# Reshaping a nanobody against the toxin ParE4

The target, ParE4 from Caulobacteraceae: MSARYSNAAKRDLIAIYLDGEAMFGSRQAEAYTTGLGATVRMIGDYPLASRLRTELDLPVRVRTYKAHVIIYVIEEGGVLVLRFRHGHEDWQSDPLGGDVHKDTQ

The starting nanobody: QVQLVESGGGLVQAGGSLRLSCAASGRTDSILTMGWFRQAPGKERESVAAIAWIIDRTHYADSVKGRFTISRDNSKNTVYLQMNSLKPEDTAVYYCAASDILFARRAEDYQYWGQGTQVTVSS

Modelled complex:
């Protein structure tokens, strides 16, 4: 199956790259996002390898890559990646991330 | 599922310019990076330029920096390579490629390839 990205997931990818670039430089940020992309490609090939998480408020499938969690569903045309969440976020209570107050205080 | 069609290749004198175009069609909503590769006879295929268009970032091989510019047309899923100050060493078949990886750099990161367009730079 092919995989595609929601608009929110694309924004998450941009944020992951820019944060990584600022913290570790462009070479490490590119390598990290390349690894994320390779993992999404593998999800497209084996979409059922991760179990459906029925215990979450929204039933989704989840795959971990290093510091991030890939949240996806299977749809008629293949895999849709909904979000990329940092593992330290409370993604289990709110997988799609409603109101994210990033350091406004 | 993605088709890539290159155009704009040809014969040009050293110091001249060419503009290559690559139109992507089909299921392009998964594509995050497009790039240009080239292969001269007896050489390995090498990266020339790439654009990660959702973030407006580009990358160039050292041998073409300052002479080549990659750009895209957001409305047409089309990527261009403007090649200025061409040298005989730029003679190669140029391939358009597309990837679902952000910042794909190596040829193995690209899953969709065009048929190639010949660029020949004469002395």
């Amino acid at each position: 199956m092919s995989a595609r990205y929601s608009n929110a997931a694309k924004r998450d990818l941009i944020a992951i790259y820019l944060d990584g670039e600022a913290m570790f430089g462009s070479r490490q940020a590119e390598a990290y996002t390349t690894g994320l992309g390779a993992t999404v490609r593998m999800i497209g090939d084996y979409p059922l390898a991760s179990r459906l998480r029925t215990e979450l408020d929204l039933p989704v499938r989840v795959r971990t890559y290093k510091a991030h969690v890939i949240i996806y569903v299977i749809e008629e045309g293949g895999v849709l990646v909904l979000r990329f969440r940092h593992g330290h976020e409370d993604w289990q209570s709110d997988p799609l991330g409603g109101d994210v107050h990033k350091d406004t205080q | 599922q993605v088709q890539l069609v290159e155009s704009g290749g040809g014969l040009v004198q050293a110091g001249g310019s060419l503009r290559l175009s690559c139109a992507a069609s089909g299921r392009t909503d998964s594509i995050l990076t497009m790039g240009w590769f080239r292969q001269a006879p007896g050489k390995e295929r090498e990266s020339v330029a790439a654009i990660a268009w959702i973030i407006d970032r580009t990358h160039y091989a050292d041998s073409v920096k300052g002479r080549f510019t990659i750009s895209r047309d957001n409305s047409k899923n089309t990527v261009y390579l403007q090649m200025n100050s061409l040298k005989p060493e730029d003679t190669a078949v140029y391939y358009c490629a597309a990837s679902d990886i952000l910042f794909a750099r190596r040829a193995e990161d690209y899953q969709y390839w065009g048929q190639g367009t010949q660029v020949t730079v004469s002395s």

The site spans a target strand carrying R4 and Y5 and a helical surface where I14 and Y17 offer hydrophobic contact, while E21, E30 and R41 supply charges. The binder's CDR1 loop meets the strand, and CDR2 and CDR3 mainly cover the helices.

The structures and binding effects described here, however plausible, are predictions rather than measurements. Each candidate modifies the parent, meaning the best design so far. Numbering is sequential along each chain, not an antibody scheme, and residues below are the binder's unless marked as the target's.

## R57P and L102D

Q: What do R57P in CDR2 and L102D in CDR3 do together?

A: The predicted effect is strongly negative. In the parent, R57 forms a salt bridge with target E21, and L102 grazes target L13 and Y17. The candidate has no reliable pose, perhaps from losing that bridge or placing a charge beside hydrophobic residues.

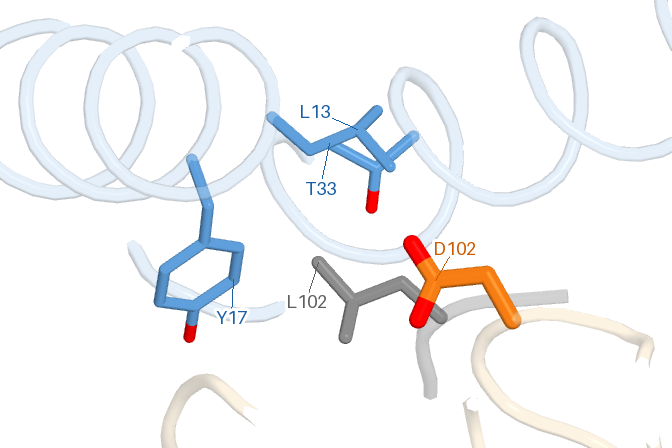
L102D, with the old side chain gray, the new one orange, and target L13, Y17 and T33 blue. Only one of the repeated predictions is pictured each time, with dashes for its possible hydrogen bonds; some don't hold up in repeat predictions, and the text doesn't count them.

## I55W and L102F

Q: How do two aromatics, I55W in CDR2 and L102F, fare?

A: Their predicted effect is positive, and this becomes the parent. W55 keeps the contacts with target I14 and Y17 and reaches target L18. F102 rests against target L13, I14, Y17 and T33, where leucine made little contact. Larger side chains plausibly cover this patch better, though neither earns the credit alone.

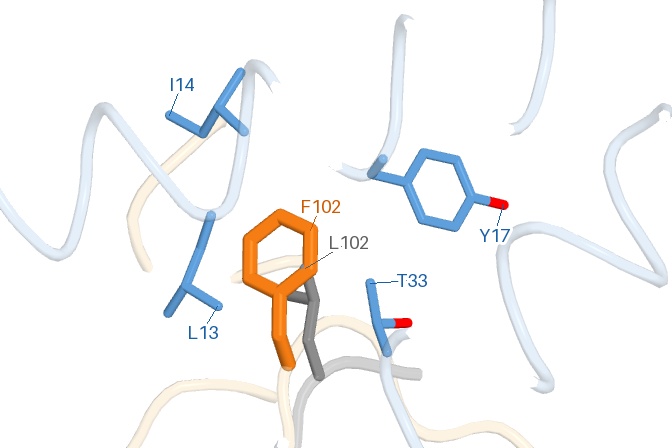
L102F beside target L13, I14, Y17 and T33.

## W55I and R57Q

Q: What if W55I restores isoleucine alongside R57Q?

A: The prediction is sharply negative. I55 holds target I14 but loses target Y17 and L18, while uncharged Q57 gives up the bridge to target E21. Either loss could matter.

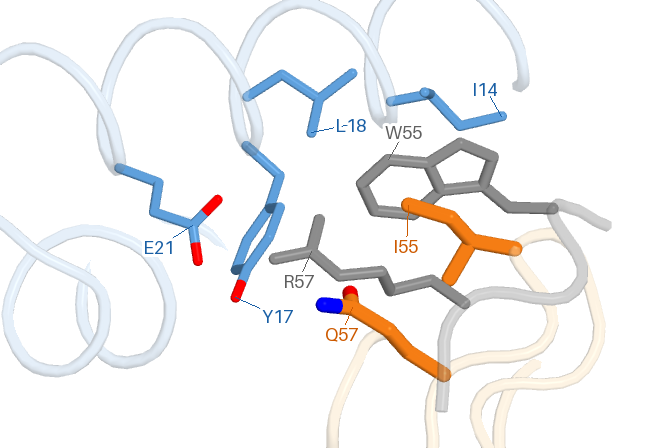
W55I and R57Q with target I14, Y17, L18 and E21.

## D29V

Q: What does D29V do in CDR1?

A: It has a large negative predicted effect. Valine leans on target R4, which aspartate only brushed, and Q111 loses its hydrogen bond to target R41. Removing an acid near an arginine may hurt, but the contacts hardly explain so large a drop.

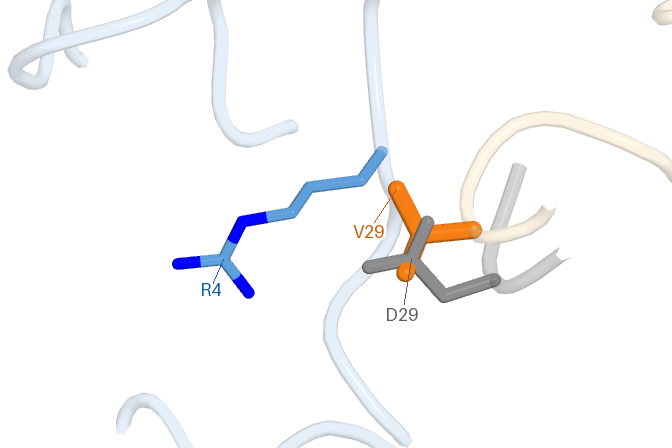
D29V next to target R4.

## S30K and F103N

Q: How about S30K in CDR1 with F103N in CDR3?

A: The modelled effect is strongly negative. K30 gains contact with target S2, but N103 scarcely reaches target Y17, where phenylalanine rested. R105 also loses its hydrogen bond to that tyrosine, so uncovering the ring may be the cost.

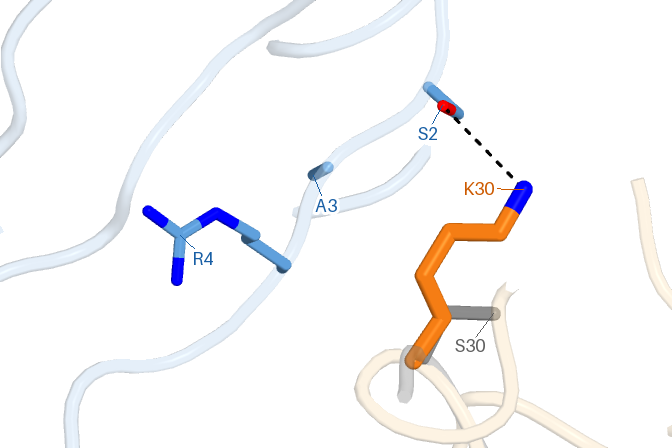
S30K near target S2, A3 and R4.

## S30E, L32I, W55N and F103Y

Q: What comes of combining S30E, L32I, W55N and F103Y?

A: A strongly negative prediction, with no dependable pose. Small, polar asparagine seems a poor replacement for W55 against target I14, Y17 and L18, but four simultaneous substitutions leave the cause open.

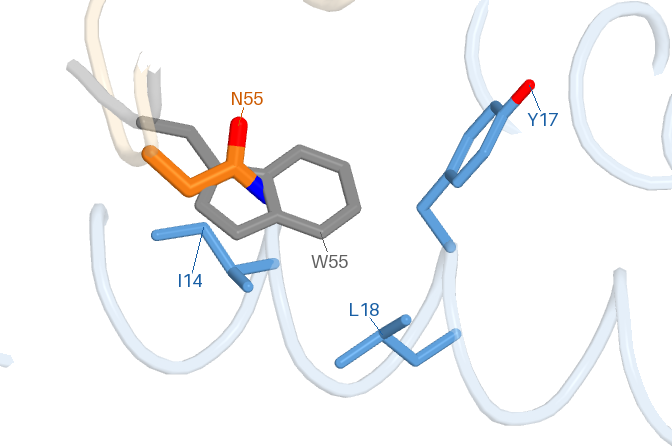
W55N laid onto the parent's pose, with target I14, Y17 and L18.

## L32I, I54R, S99N and D109L

Q: And L32I, I54R, S99N and D109L, spread across all three loops?

A: Their computed effect is heavily negative, and the binder cannot be placed with confidence. The parent's I54 touches target K10 and I14, so arginine there might repel the lysine. Reshaping L32 could also disturb its fit against target Y5.

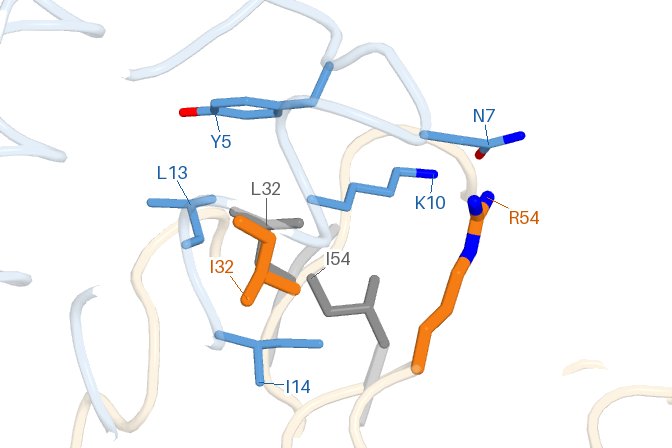
I54R and L32I on the parent's pose, with target Y5, N7, K10, L13 and I14.

## D109Y

Q: Does D109Y in CDR3 make a difference?

A: The predicted effect is roughly neutral, so the parent stays. Tyrosine adds contact with target T34 and keeps the hydrogen bond to target R41. That bond uses the backbone, which may explain the tolerance.

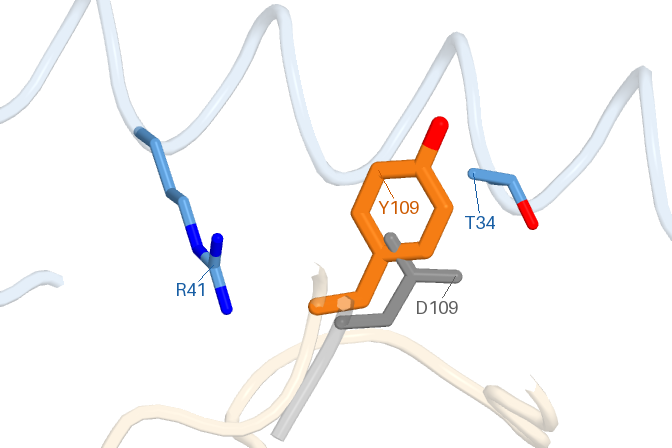
D109Y with target T34 and R41.

## L32F and R105H

Q: What follows from L32F in CDR1 plus R105H in CDR3?

A: The predicted effect is negative, by a wide margin. F32 still meets target Y5, but H105 loses arginine's salt bridge to target E30 and hydrogen bond to target Y17, and the binder shifts. Histidine is probably too short and too weakly charged, though the bulkier F32 may contribute.

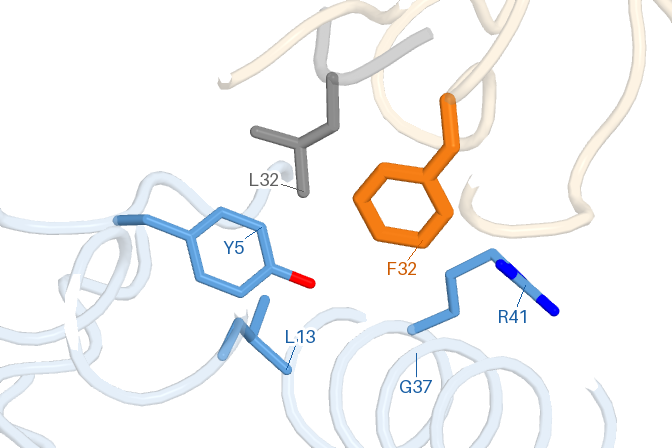
L32F with target Y5, L13, G37 and R41.

## W55L and Q111G

Q: How does W55L fare with Q111G in CDR3?

A: The pair is predicted to have a negative effect. Leucine retains target I14 and L18 but misses target Y17, and glycine drops the hydrogen bond to target R41. Hydrophobicity without tryptophan's breadth may not be enough.

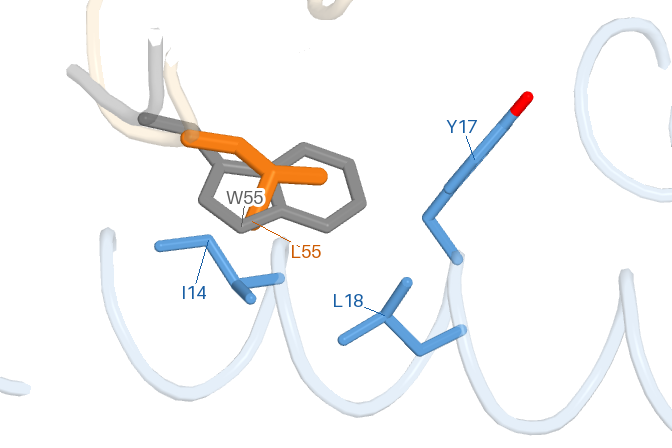
W55L beside target I14, Y17 and L18.

## F103M and R106K

Q: What happens with F103M and R106K, both in CDR3?

A: The prediction is essentially unchanged, and neither is kept. Methionine takes over the contact with target Y17, suggesting that a ring is optional here. R106 only skimmed target E30 and T34, so lysine has little to lose.

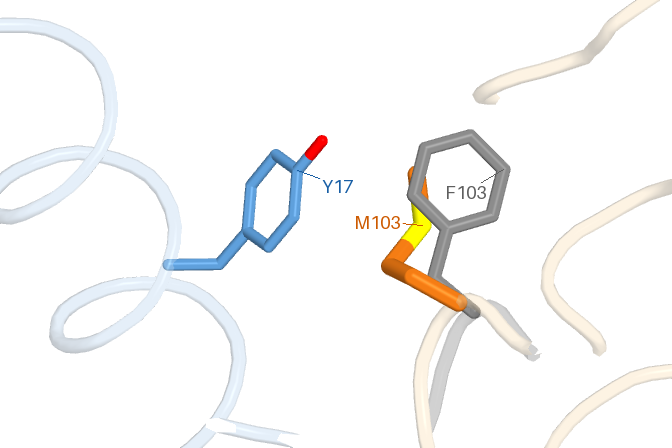
F103M next to target Y17.

## F102V

Q: What does the smaller side chain of F102V do?

A: Its modelled effect is about neutral, and F102 stays. Valine reaches the same target residues, L13, I14, Y17 and T33, so a compact hydrophobic group appears sufficient.

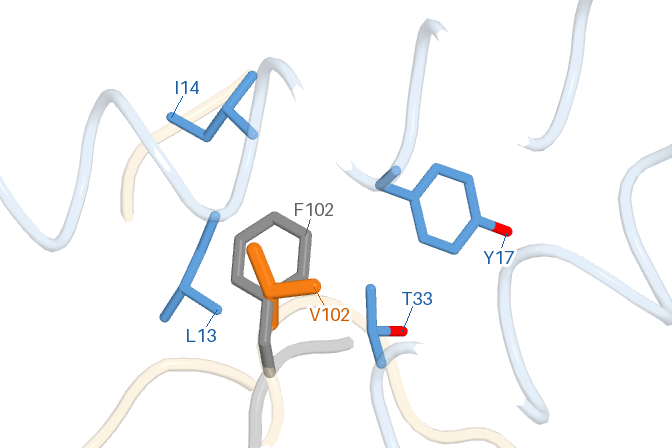
F102V with target L13, I14, Y17 and T33.

## D100I

Q: What if D100I makes a CDR3 acid hydrophobic?

A: The predicted effect is negative. Isoleucine still touches target R41 and gains a backbone hydrogen bond to target Y5, but the salt bridge to that arginine disappears. I101, D109 and Q111 lose their hold on it too, suggesting that D100 positions it for them.

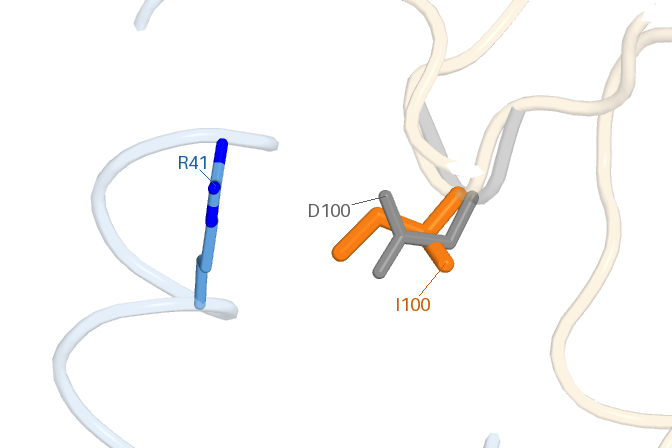
D100I beside target R41.

## F102W

Q: How does the larger ring of F102W fare?

A: The computed effect is strongly negative, leaving no trustworthy pose. The space among target L13, I14, Y17 and T33 accepts valine or phenylalanine, but tryptophan probably overfills it.

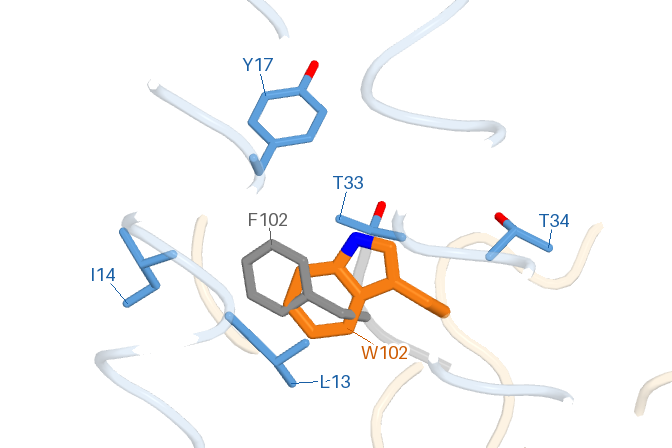
F102W with target L13, I14, Y17, T33 and T34.

## I54H

Q: What does I54H change in CDR2?

A: The predicted effect is positive, making this the parent. Histidine stays against target K10 and releases target I14, while D29 settles against target R4 and R27 comes near that like charge. A more polar residue may suit the lysine, but the contacts offer no clear explanation.

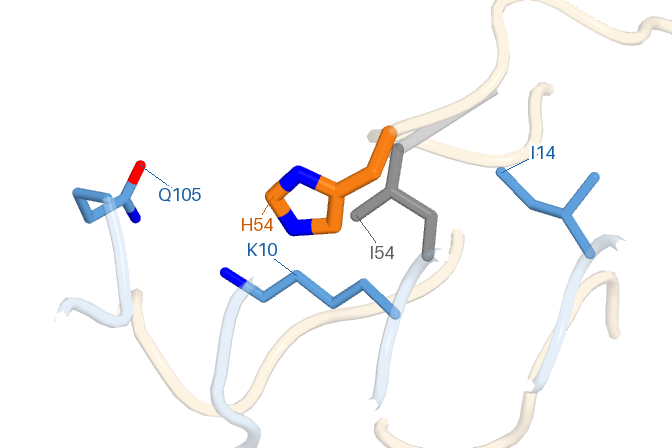
I54H with target K10, I14 and Q105.

## S30L, F103Y, D109N and Q111N

Q: What do S30L, F103Y, D109N and Q111N add up to?

A: Together they have a positive predicted effect, and all are carried forward. L30 meets target S2, which also gains a hydrogen bond from framework Q1. Y103 preserves the contact with target Y17, and N109 the backbone bond to target R41, although N111 loses glutamine's bond to that arginine. No single substitution can claim the gain.

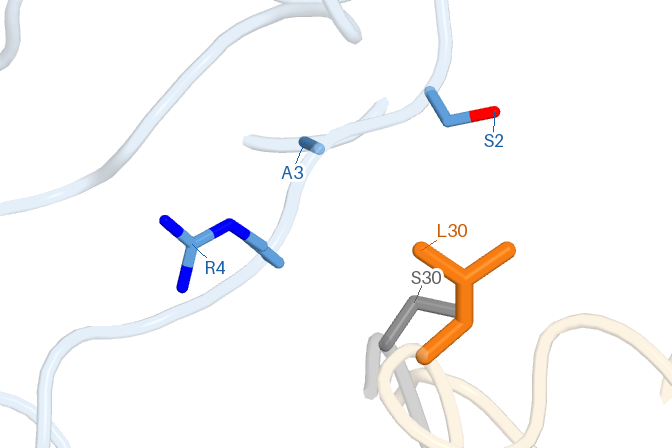
S30L near target S2, A3 and R4.

## L32F, R57G, S99N and R105P

Q: Where do L32F, R57G, S99N and R105P lead?

A: To a strongly negative prediction, with no convincing pose. The arginines that paired with target E21 and E30 are both gone, and glycine and proline may also alter the loops' shapes.

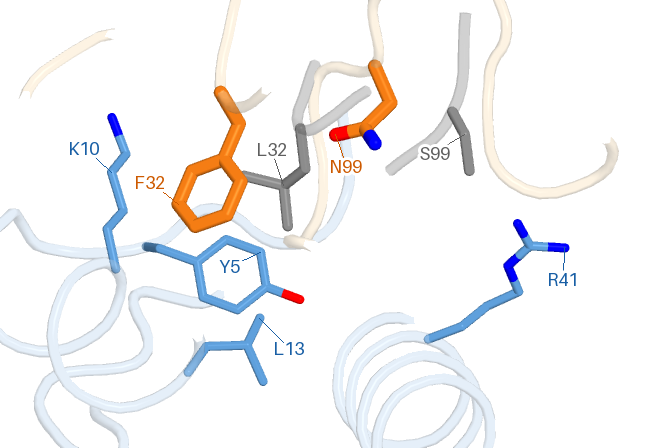
L32F and S99N with target Y5, K10, L13 and R41.

## R27T and S99Y

Q: What about R27T in CDR1 with S99Y in CDR3?

A: The modelled effect is sharply negative, and the binder's placement becomes uncertain. R27 only brushed target S2, R4 and G77, and S99 target R41. Lost contacts explain little, although tyrosine might crowd that last arginine.

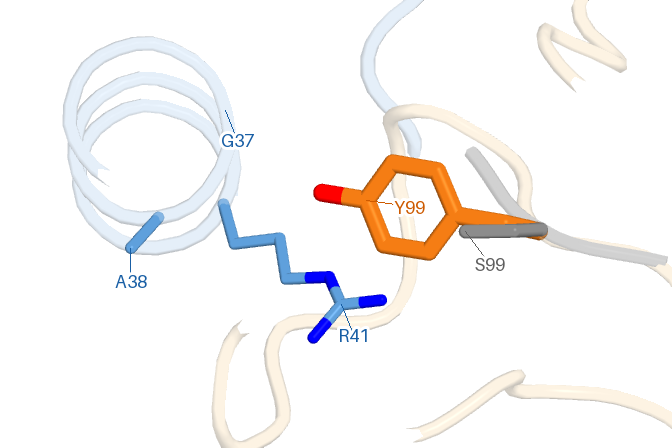
S99Y laid onto the parent's pose, with target G37, A38 and R41.

## The resulting design

The best design carries S30L, I54H, W55 from I55W, and the CDR3 substitutions L102F, F103Y, D109N and Q111N. It is predicted to be far better than the start, with a confidently modelled interface.

Its sequence: QVQLVESGGGLVQAGGSLRLSCAASGRTDLILTMGWFRQAPGKERESVAAIAWHWDRTHYADSVKGRFTISRDNSKNTVYLQMNSLKPEDTAVYYCAASDIFYARRAENYNYWGQGTQVTVSS

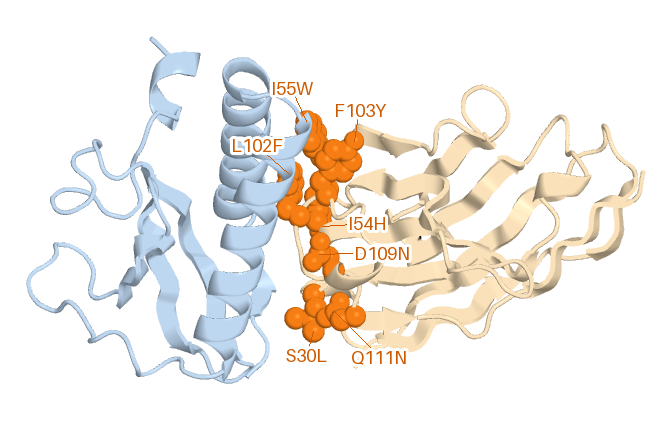
The whole complex, with the target pale blue, the binder pale orange and substituted side chains as orange spheres.

## What ParE4 wants from a binder

The predictions favor hydrophobic cover over target L13, I14, Y17 and L18: a broad tryptophan at binder position 55, phenylalanine or valine at 102, and an aromatic or methionine at 103. L32 covers target Y5, and I101 lies against target T34, G37 and R41.

Around that core they favor complementary charges, with R57 facing target E21, R105 facing target E30 and D100 facing target R41. Only D100 is tested alone. Histidine is preferred to isoleucine at 54, while position 109 accepts varied side chains.

The predictions argue against tryptophan at 102, valine at 29 and isoleucine at 100. With less certainty, because the substitutions come in groups, they also discourage removing either bridging arginine, shrinking W55, enlarging S99, replacing L32 or putting small polar residues on the hydrophobic patch.